# Mutating a minibinder against the LRP10 CUB domain

The target is the CUB domain of mouse low-density lipoprotein receptor-related protein 10.

Target sequence: CEAPPAVLSEVQGTLQRPLGRDSRSSPANCTWVILGSKDQTVTVRFQKLHLACGSEHLILHSPLQPPISLCEAPSGPLQLPGGNVTITYSYAGARAPMGQGFLLTYSQD

Starting binder sequence: HEKHRIWYTVLQIWKKALEIKLTFLRQDLNNLTIQYKKAKKKGKKKKAKELKERIQDHKNFIKFIENKLKSAIITIIKAYLYLKKHQ

Predicted complex (target, then binder):
Amino acid sequence: CEAPPAVLSEVQGTLQRPLGRDSRSSPANCTWVILGSKDQTVTVRFQKLHLACGSEHLILHSPLQPPISLCEAPSGPLQLPGGNVTITYSYAGARAPMGQGFLLTYSQD
Amino acid sequence: HEKHRIWYTVLQIWKKALEIKLTFLRQDLNNLTIQYKKAKKKGKKKKAKELKERIQDHKNFIKFIENKLKSAIITIIKAYLYLKKHQ
Repeated sequence: CEAPPAVLSEVQGTLQRPLGRDSRSSPANCTWVILGSKDQTVTVRFQKLHLACGSEHLILHSPLQPPISLCEAPSGPLQLPGGNVTITYSYAGARAPMGQGFLLTYSQD
Repeated sequence: HEKHRIWYTVLQIWKKALEIKLTFLRQDLNNLTIQYKKAKKKGKKKKAKELKERIQDHKNFIKFIENKLKSAIITIIKAYLYLKKHQ
């Protein structure tokens, strides 16, 4: 997880929980930005989403709706309209058990 | 110059994402503090201890995110000054 955020240049791709030596021993905040025009929508599908609620967070944000905070899989694909999309993974550190992670695919229309 | 304007936009998006995260964390901390006071008043020592540990974890994480936000602000200022110099 680097600062500044990673810019995703592909119209579709895959993201997963960052691999590290021991993410349980330090906090993390990773941000991915999908640049797009105002008429573009990003669809996010989860193959896996099982995070430790309360200590691990996945936040999805697009300009035309409130941020969505997830720790478990939603019922279906998510639509993120209005252009630039932010995907943020956060982990609060040492004492919370880690969930099994996340694996998502996104596509931009 | 166009690459730097795109970069400047991305940095602004990053700063906003950190601000949103802090808002969630501060709300969570407030809720945990209320729950801790209730558990302590009811004499639920086990629950109060658990909540106190969660409160400390949230405080530490808030400081971590605040430091990231300070870094983002500094980076934005540097990017802005570069753009003004090369206009």

All structures here are predictions, and every effect on binding is computed from them rather than measured.

## Trial 1

Does changing the binder's Leu11 to Asp, Ile20 to Pro and Arg54 to His compromise recognition? Yes, predicted recognition suffers badly, and no reliable pose emerges. Of the three, only Ile20 has steady contacts to lose, with the target's His61 and Pro67. Proline may also distort the first helix, though the blame cannot be divided. The starting design remains the incumbent.

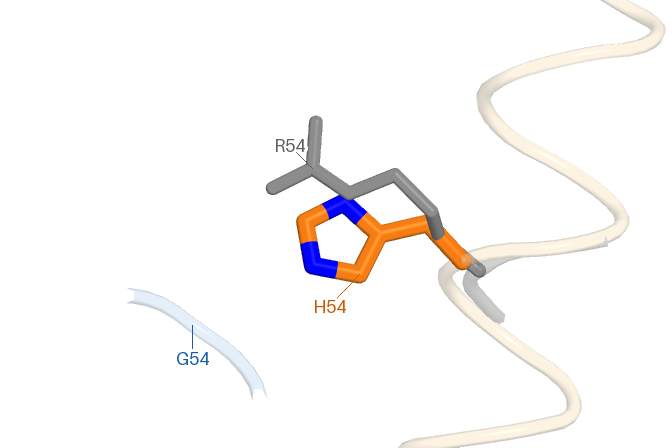
Arg54 to His, overlaid on the earlier pose near target Gly54, with the old side chain gray, the new one orange and target residues blue. Dashes in these pictures mark polar contacts in a single prediction; the text follows the consensus of the predictions, so the two can differ.

## Trial 2

Which way does binding move with Trp7 to Tyr, Leu25 to Lys and Lys68 to Gln? Sharply upward, in the prediction. Lys25, on the first helix, hydrogen-bonds to the backbone of target Ser55 and rests against target Ala92, whereas leucine has no steady partner. Tyr7 gives up tryptophan's contact with target Pro4, and Gln68 stays peripheral. No mutation earns sole credit, and all three carry forward.

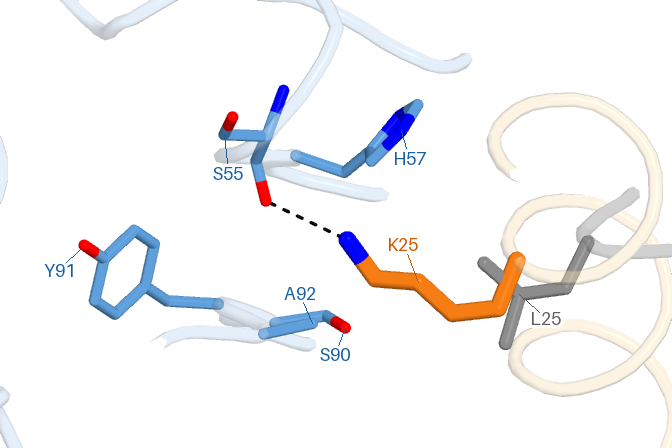
Leu25 to Lys, with target Ser55, His57, Ser90, Tyr91 and Ala92.

## Trial 3

If we mutate Lys16 to Gln, do we lose affinity? Yes, predicted affinity falls steeply. Lysine's long chain lies against target His61, which the shorter glutamine only grazes, and binder Asp28 stops packing against target His57. In this background, those losses seem to outweigh new hydrogen bonds elsewhere. The incumbent stays.

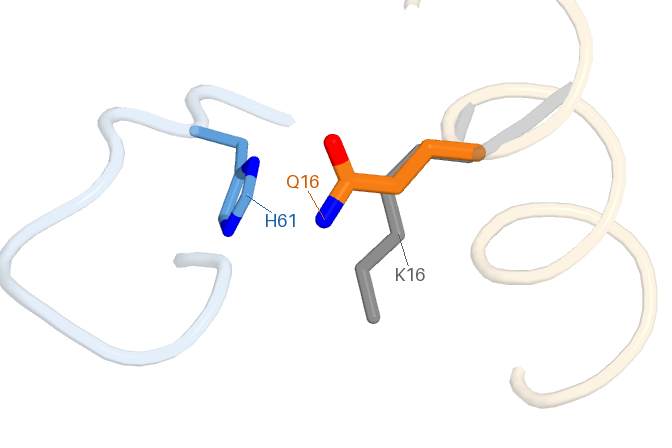
Lys16 to Gln beside target His61.

## Trial 4

Do Arg54 to Glu, His58 to Thr and Lys84 to His compromise recognition? Yes, severely in the model, so we keep none. On the second helix, Arg54's hydrogen bond to target Ser55 and His58's contact with target Ala92 both vanish, and the binder shifts. Position 84 has no steady contact either way, making the other two likelier causes.

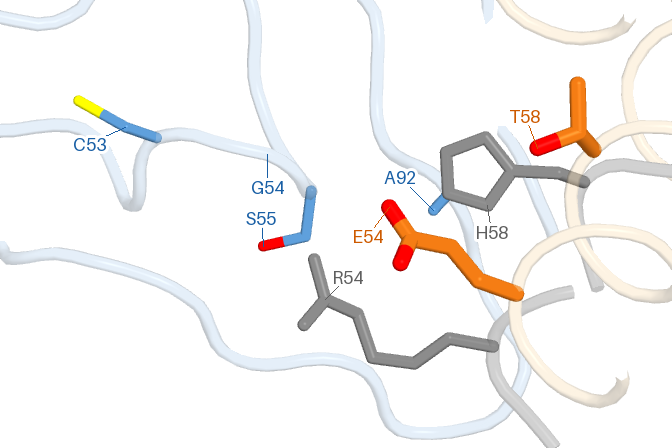
His58 to Thr and Arg54 to Glu, with target Cys53, Gly54, Ser55 and Ala92.

## Trial 5

In which direction does His58 to Ile take binding? Far downward, by prediction, and the incumbent stands. Histidine sits against Ala92 in a target loop, while the variant cannot be placed with confidence. This single mutation suggests that a flat, polar ring suits the site better than a branched hydrocarbon.

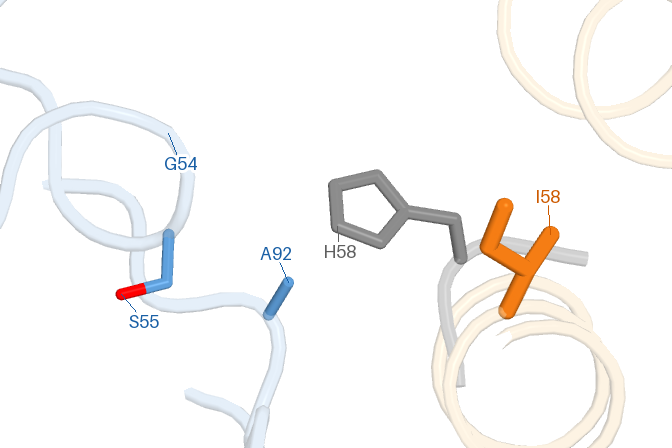
His58 to Ile, with target Gly54, Ser55 and Ala92.

## Trial 6

If we change Val10 to Glu, Lys25 to Thr and Asp57 to His, do we lose affinity? Yes, computed affinity drops greatly, leaving no dependable pose. In the incumbent, which we retain, Val10 nestles against target Val7 and Leu35, a hydrophobic patch likely to disfavor a carboxylate. Lys25's contacts and Asp57's packing against target Gly93 are also at stake, so the cause is unresolved.

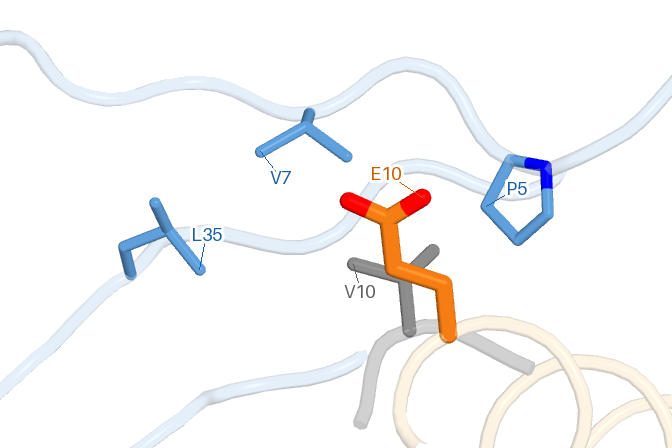
Val10 to Glu, with target Pro5, Val7 and Leu35.

## Trial 7

Is recognition compromised by Phe24 to Ile, Asn30 to Thr and His58 to Ile? Yes, modelled recognition weakens, and the incumbent holds. Phe24's ring spans the target's His57, Ile59, Pro67 and Ser69, but in the shifted complex none of the new residues finds a steady partner. The contacts do not explain why this costs less than His58 to Ile alone.

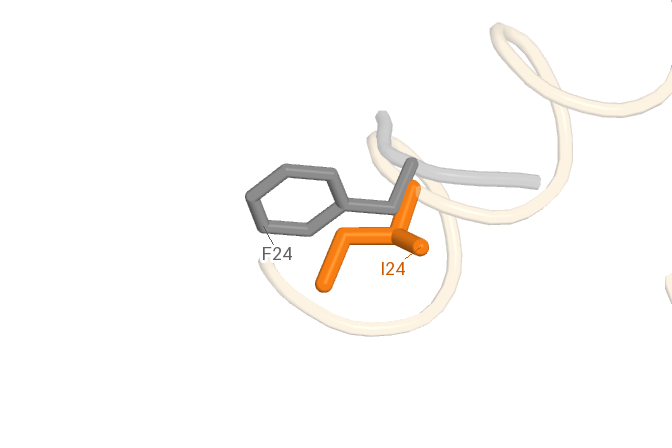
Phe24 to Ile, with the old binder overlaid on the new pose and no target residue near enough to draw.

## Trial 8

Where does binding go with Lys16 to Leu, Ile20 to Thr and Phe24 to Leu? Downward, in the prediction, so these are set aside. The original residues line one face of the first helix and together cover the target's Ile59, His61 and Pro67. Their replacements all lose contact as the binder moves, perhaps because smaller side chains cannot fill that space.

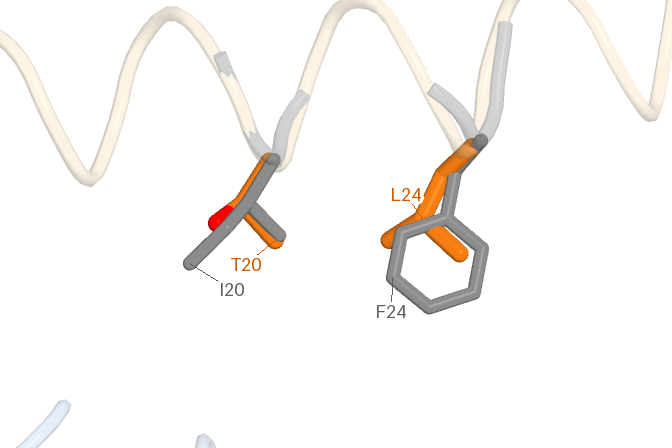
Phe24 to Leu and Ile20 to Thr, with the old binder placed on the new pose and no target residue within drawing range.

## Trial 9

Do Ala17 to Tyr, Arg54 to Thr and His58 to Gln cost us affinity? Yes, a large loss is predicted. Alanine only skims target Thr31 and Thr88, while tyrosine presses against target Ile59 and Thr88. Yet the binder is displaced, and positions 54 and 58 disengage. Either the added bulk or the lost second-helix contacts could be responsible. We keep the incumbent.

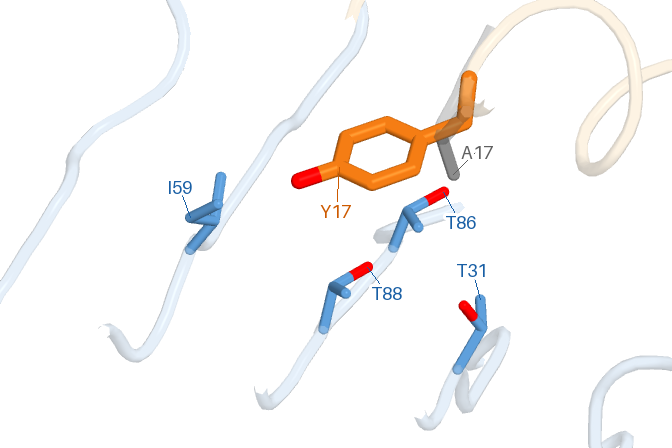
Ala17 to Tyr, with target Thr31, Ile59, Thr86 and Thr88.

## Trial 10

Does Phe24 to Ser compromise recognition? Yes, predicted recognition declines, and phenylalanine stays. Small, polar serine preserves none of the ring's contacts. The pose also changes, separating binder Val10 from target Leu35, and binder Lys16 and Ile20 from target His61. The ring therefore seems to help seat the whole first helix.

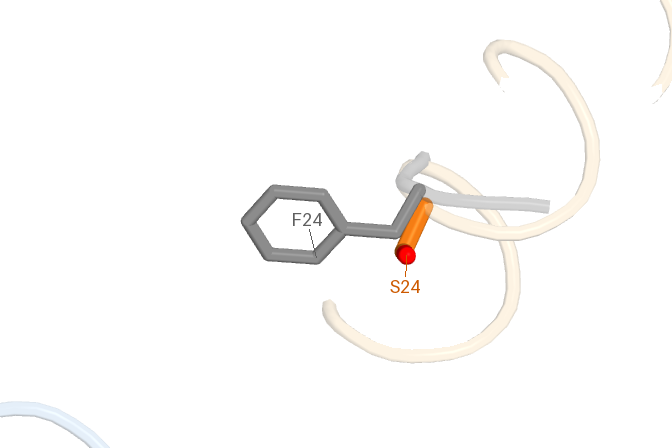
Phe24 to Ser, with the old binder superimposed on the new pose and no target residue close enough to show.

## Trial 11

Which way do Lys25 to Leu, His58 to Phe and Lys78 to Ile move binding? Downward, as computed, leaving the incumbent in place. Leu25 loses lysine's contacts, and Phe58 leaves target Ala92 and merely brushes target Gly54. Position 78 has no steady partner before or after. An aromatic ring alone may be insufficient at position 58, though this trial does not isolate it.

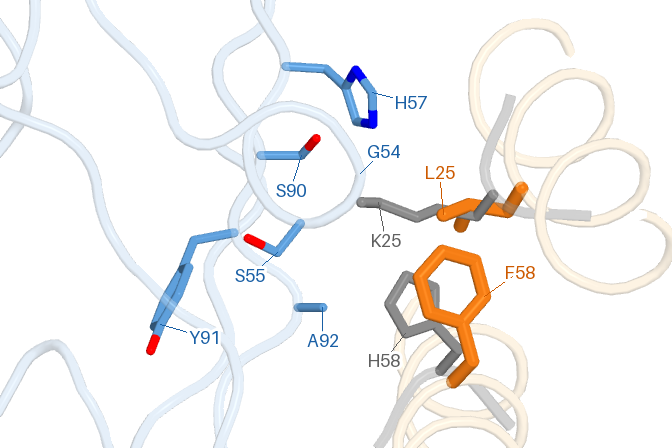
Lys25 to Leu and His58 to Phe, with target residues including Gly54, Ser55, His57 and Ala92.

## Trial 12

If we mutate Trp14 to Leu, Asp28 to Gln and Gln68 to Lys, do we lose affinity? Yes, expected affinity plunges, and the binder's placement becomes uncertain. In the incumbent, Trp14 lies against target Pro5, Asp28 hydrogen-bonds to target His57, and Gln68 scarcely reaches target Glu2. Aromatic rings pair well with proline, and carboxylates with histidine, so either of the first two losses could matter. Nothing carries forward.

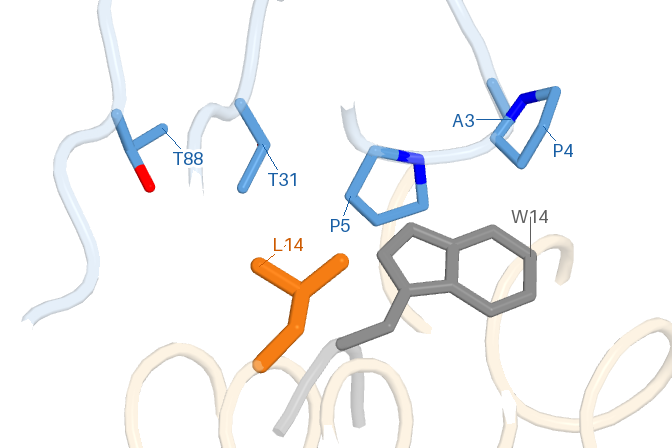
Trp14 to Leu, with target Ala3, Pro4, Pro5, Thr31 and Thr88.

## Trial 13

Do Ile13 to Gly, Phe24 to Val and Asp28 to Leu compromise recognition? Yes, the model ranks this variant far below the incumbent. Glycine gives up isoleucine's packing against target Val33 and Asn84, valine loses the ring's contacts, and leucine cannot hydrogen-bond to target His57. Three footholds of the first helix go at once, which plausibly explains the large decline.

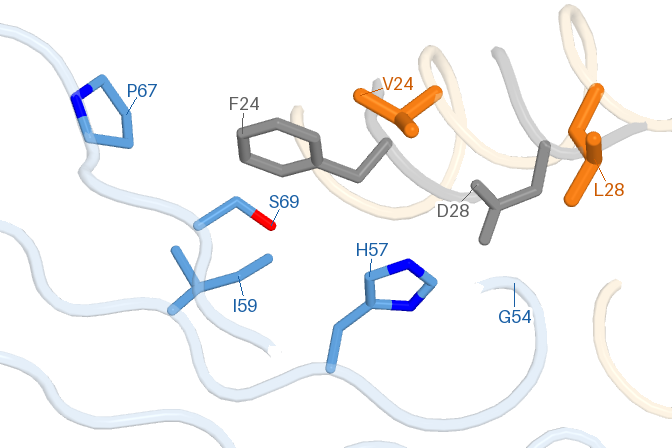
Phe24 to Val and Asp28 to Leu, with target Gly54, His57, Ile59, Pro67 and Ser69.

## Trial 14

What direction does binding take with Ile13 to Leu, Lys16 to Gln and Lys21 to Gln? Upward: predicted binding improves, giving a new incumbent. Leu13 retains contact with target Val33 and Asn84 and adds target Thr86. Where Lys21 simply rests against target Ser90, Gln21 hydrogen-bonds to it and to target Asn29, as suits an amide that can both donate and accept.

Gln16 again only grazes target His61. Since that mutation is harmful alone in trial 3, one or both companions probably compensate for it.

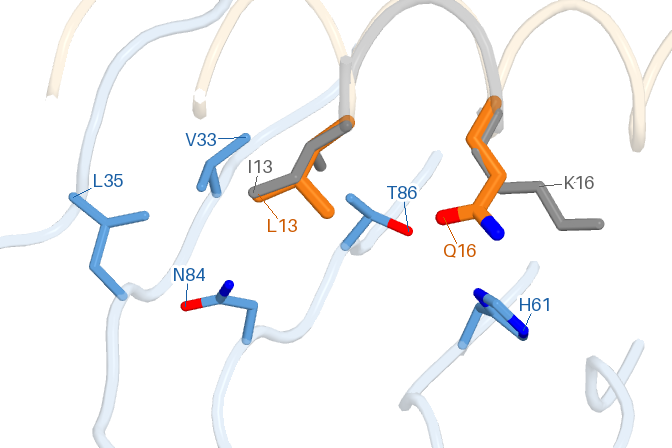
Ile13 to Leu and Lys16 to Gln, with target Val33, Leu35, His61, Asn84 and Thr86.

## Trial 15

If we now mutate Lys25 to Leu, do we lose affinity? No, we are predicted to gain it, and leucine carries forward. Lysine's hydrogen bond, now to target His57, gives way to glancing contacts with target Ser90 and Ala92. The benefit may lie elsewhere, as binder Val10, Ala17 and Gln21 gain packing against the target's Pro5, Thr86 and Ser90, respectively. The same mutation accompanies a loss in trial 11, a warning against judging one mutation by its group.

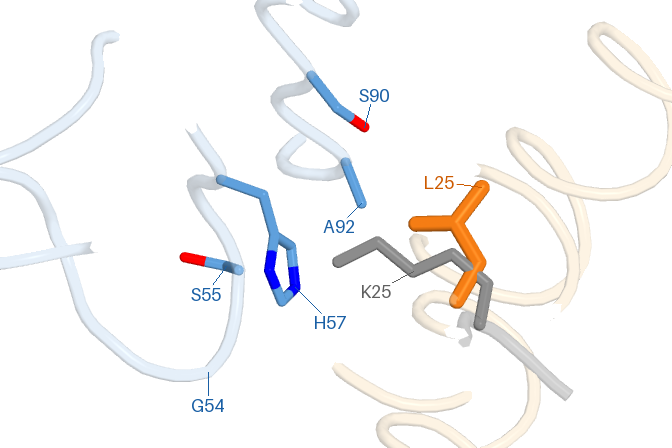
Lys25 to Leu, with target Gly54, Ser55, His57, Ser90 and Ala92.

## Trial 16

Does Arg54 to Lys compromise recognition? No, predicted recognition is essentially unaffected, and the incumbent keeps arginine. In this background arginine only brushes target Gly54, and lysine makes no steady contact. With the positive charge preserved, there seems little to lose.

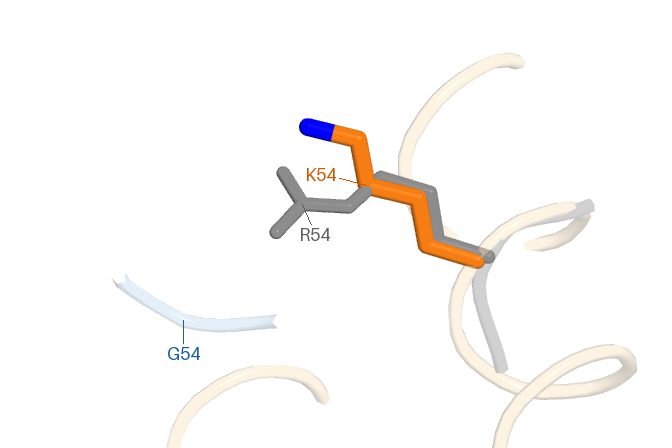
Arg54 to Lys near target Gly54.

## Trial 17

Which way does binding go with Phe24 to Val, Asp28 to Pro and Ile65 to Ala? Downward, in the model, so none is kept. Valine reaches target His57 and Ile59 but misses target Pro67 and Ser69. Proline forfeits Asp28's contacts with target Gly54 and His57 and may strain the helix, while alanine retains only a trace of Ile65's contact with target Asn29. Each could contribute.

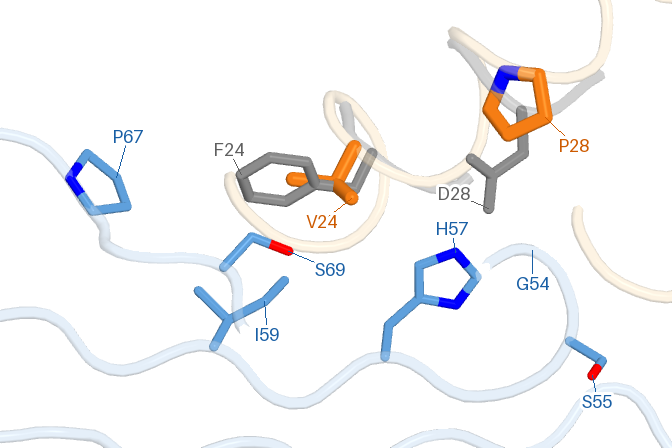
Phe24 to Val and Asp28 to Pro, with target Gly54, Ser55, His57, Ile59, Pro67 and Ser69.

## What does this target want from a binder?

The best design overall is that of trial 15: HEKHRIYYTVLQLWKQALEIQLTFLRQDLNNLTIQYKKAKKKGKKKKAKELKERIQDHKNFIKFIENQLKSAIITIIKAYLYLKKHQ

It differs from the start by Trp7 to Tyr, Ile13 to Leu, Lys16 to Gln, Lys21 to Gln and Lys68 to Gln. Its predicted binding is far better, and its interface is modelled with confidence.

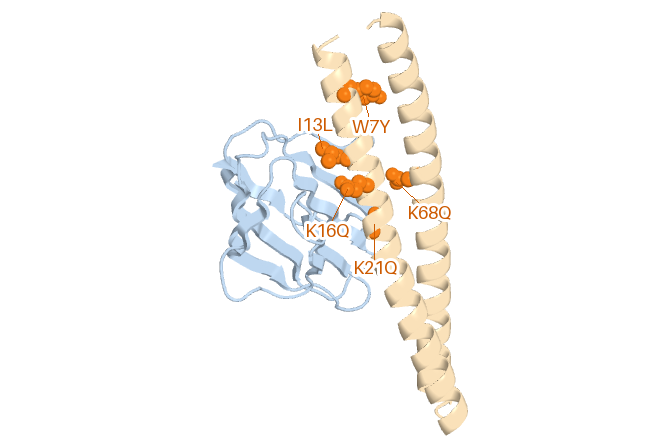
The final complex, with the target pale blue, the binder pale orange and side chains that differ from the start as orange spheres.

The predictions favor a largely hydrophobic face on the binder's first helix. Tyr7, Leu11 and Trp14 gather around target Pro4, Val10 meets target Val7 and Leu35, and Leu13 lies against target Asn84. Further along, binder Ile20 and Phe24 cover the target's Ile59, His61, Pro67 and Ser69. Among these positions, the case for the ring at 24 is strongest, since every variant replacing it fares worse.

Polar side chains complete the fit: binder Gln21 offers an amide to target Asn29 and Ser90, and binder Asp28 a carboxylate to target His57. On the second helix, His58 hydrogen-bonds to the backbone of target Gly54 and rests against target Ala92, and no variant without it does as well. Binder Phe61 and Ile65 add hydrophobic packing around target Asn29, though neither is tested alone.

In the final background, the predictions prefer leucine to lysine at binder position 25 and accept arginine or lysine at 54. They disfavor replacing Phe24 or His58. More tentatively, because these mutations come in groups, they also disfavor a charge at position 10, a smaller residue at 14, bulk at 17, and proline or glycine within the first helix.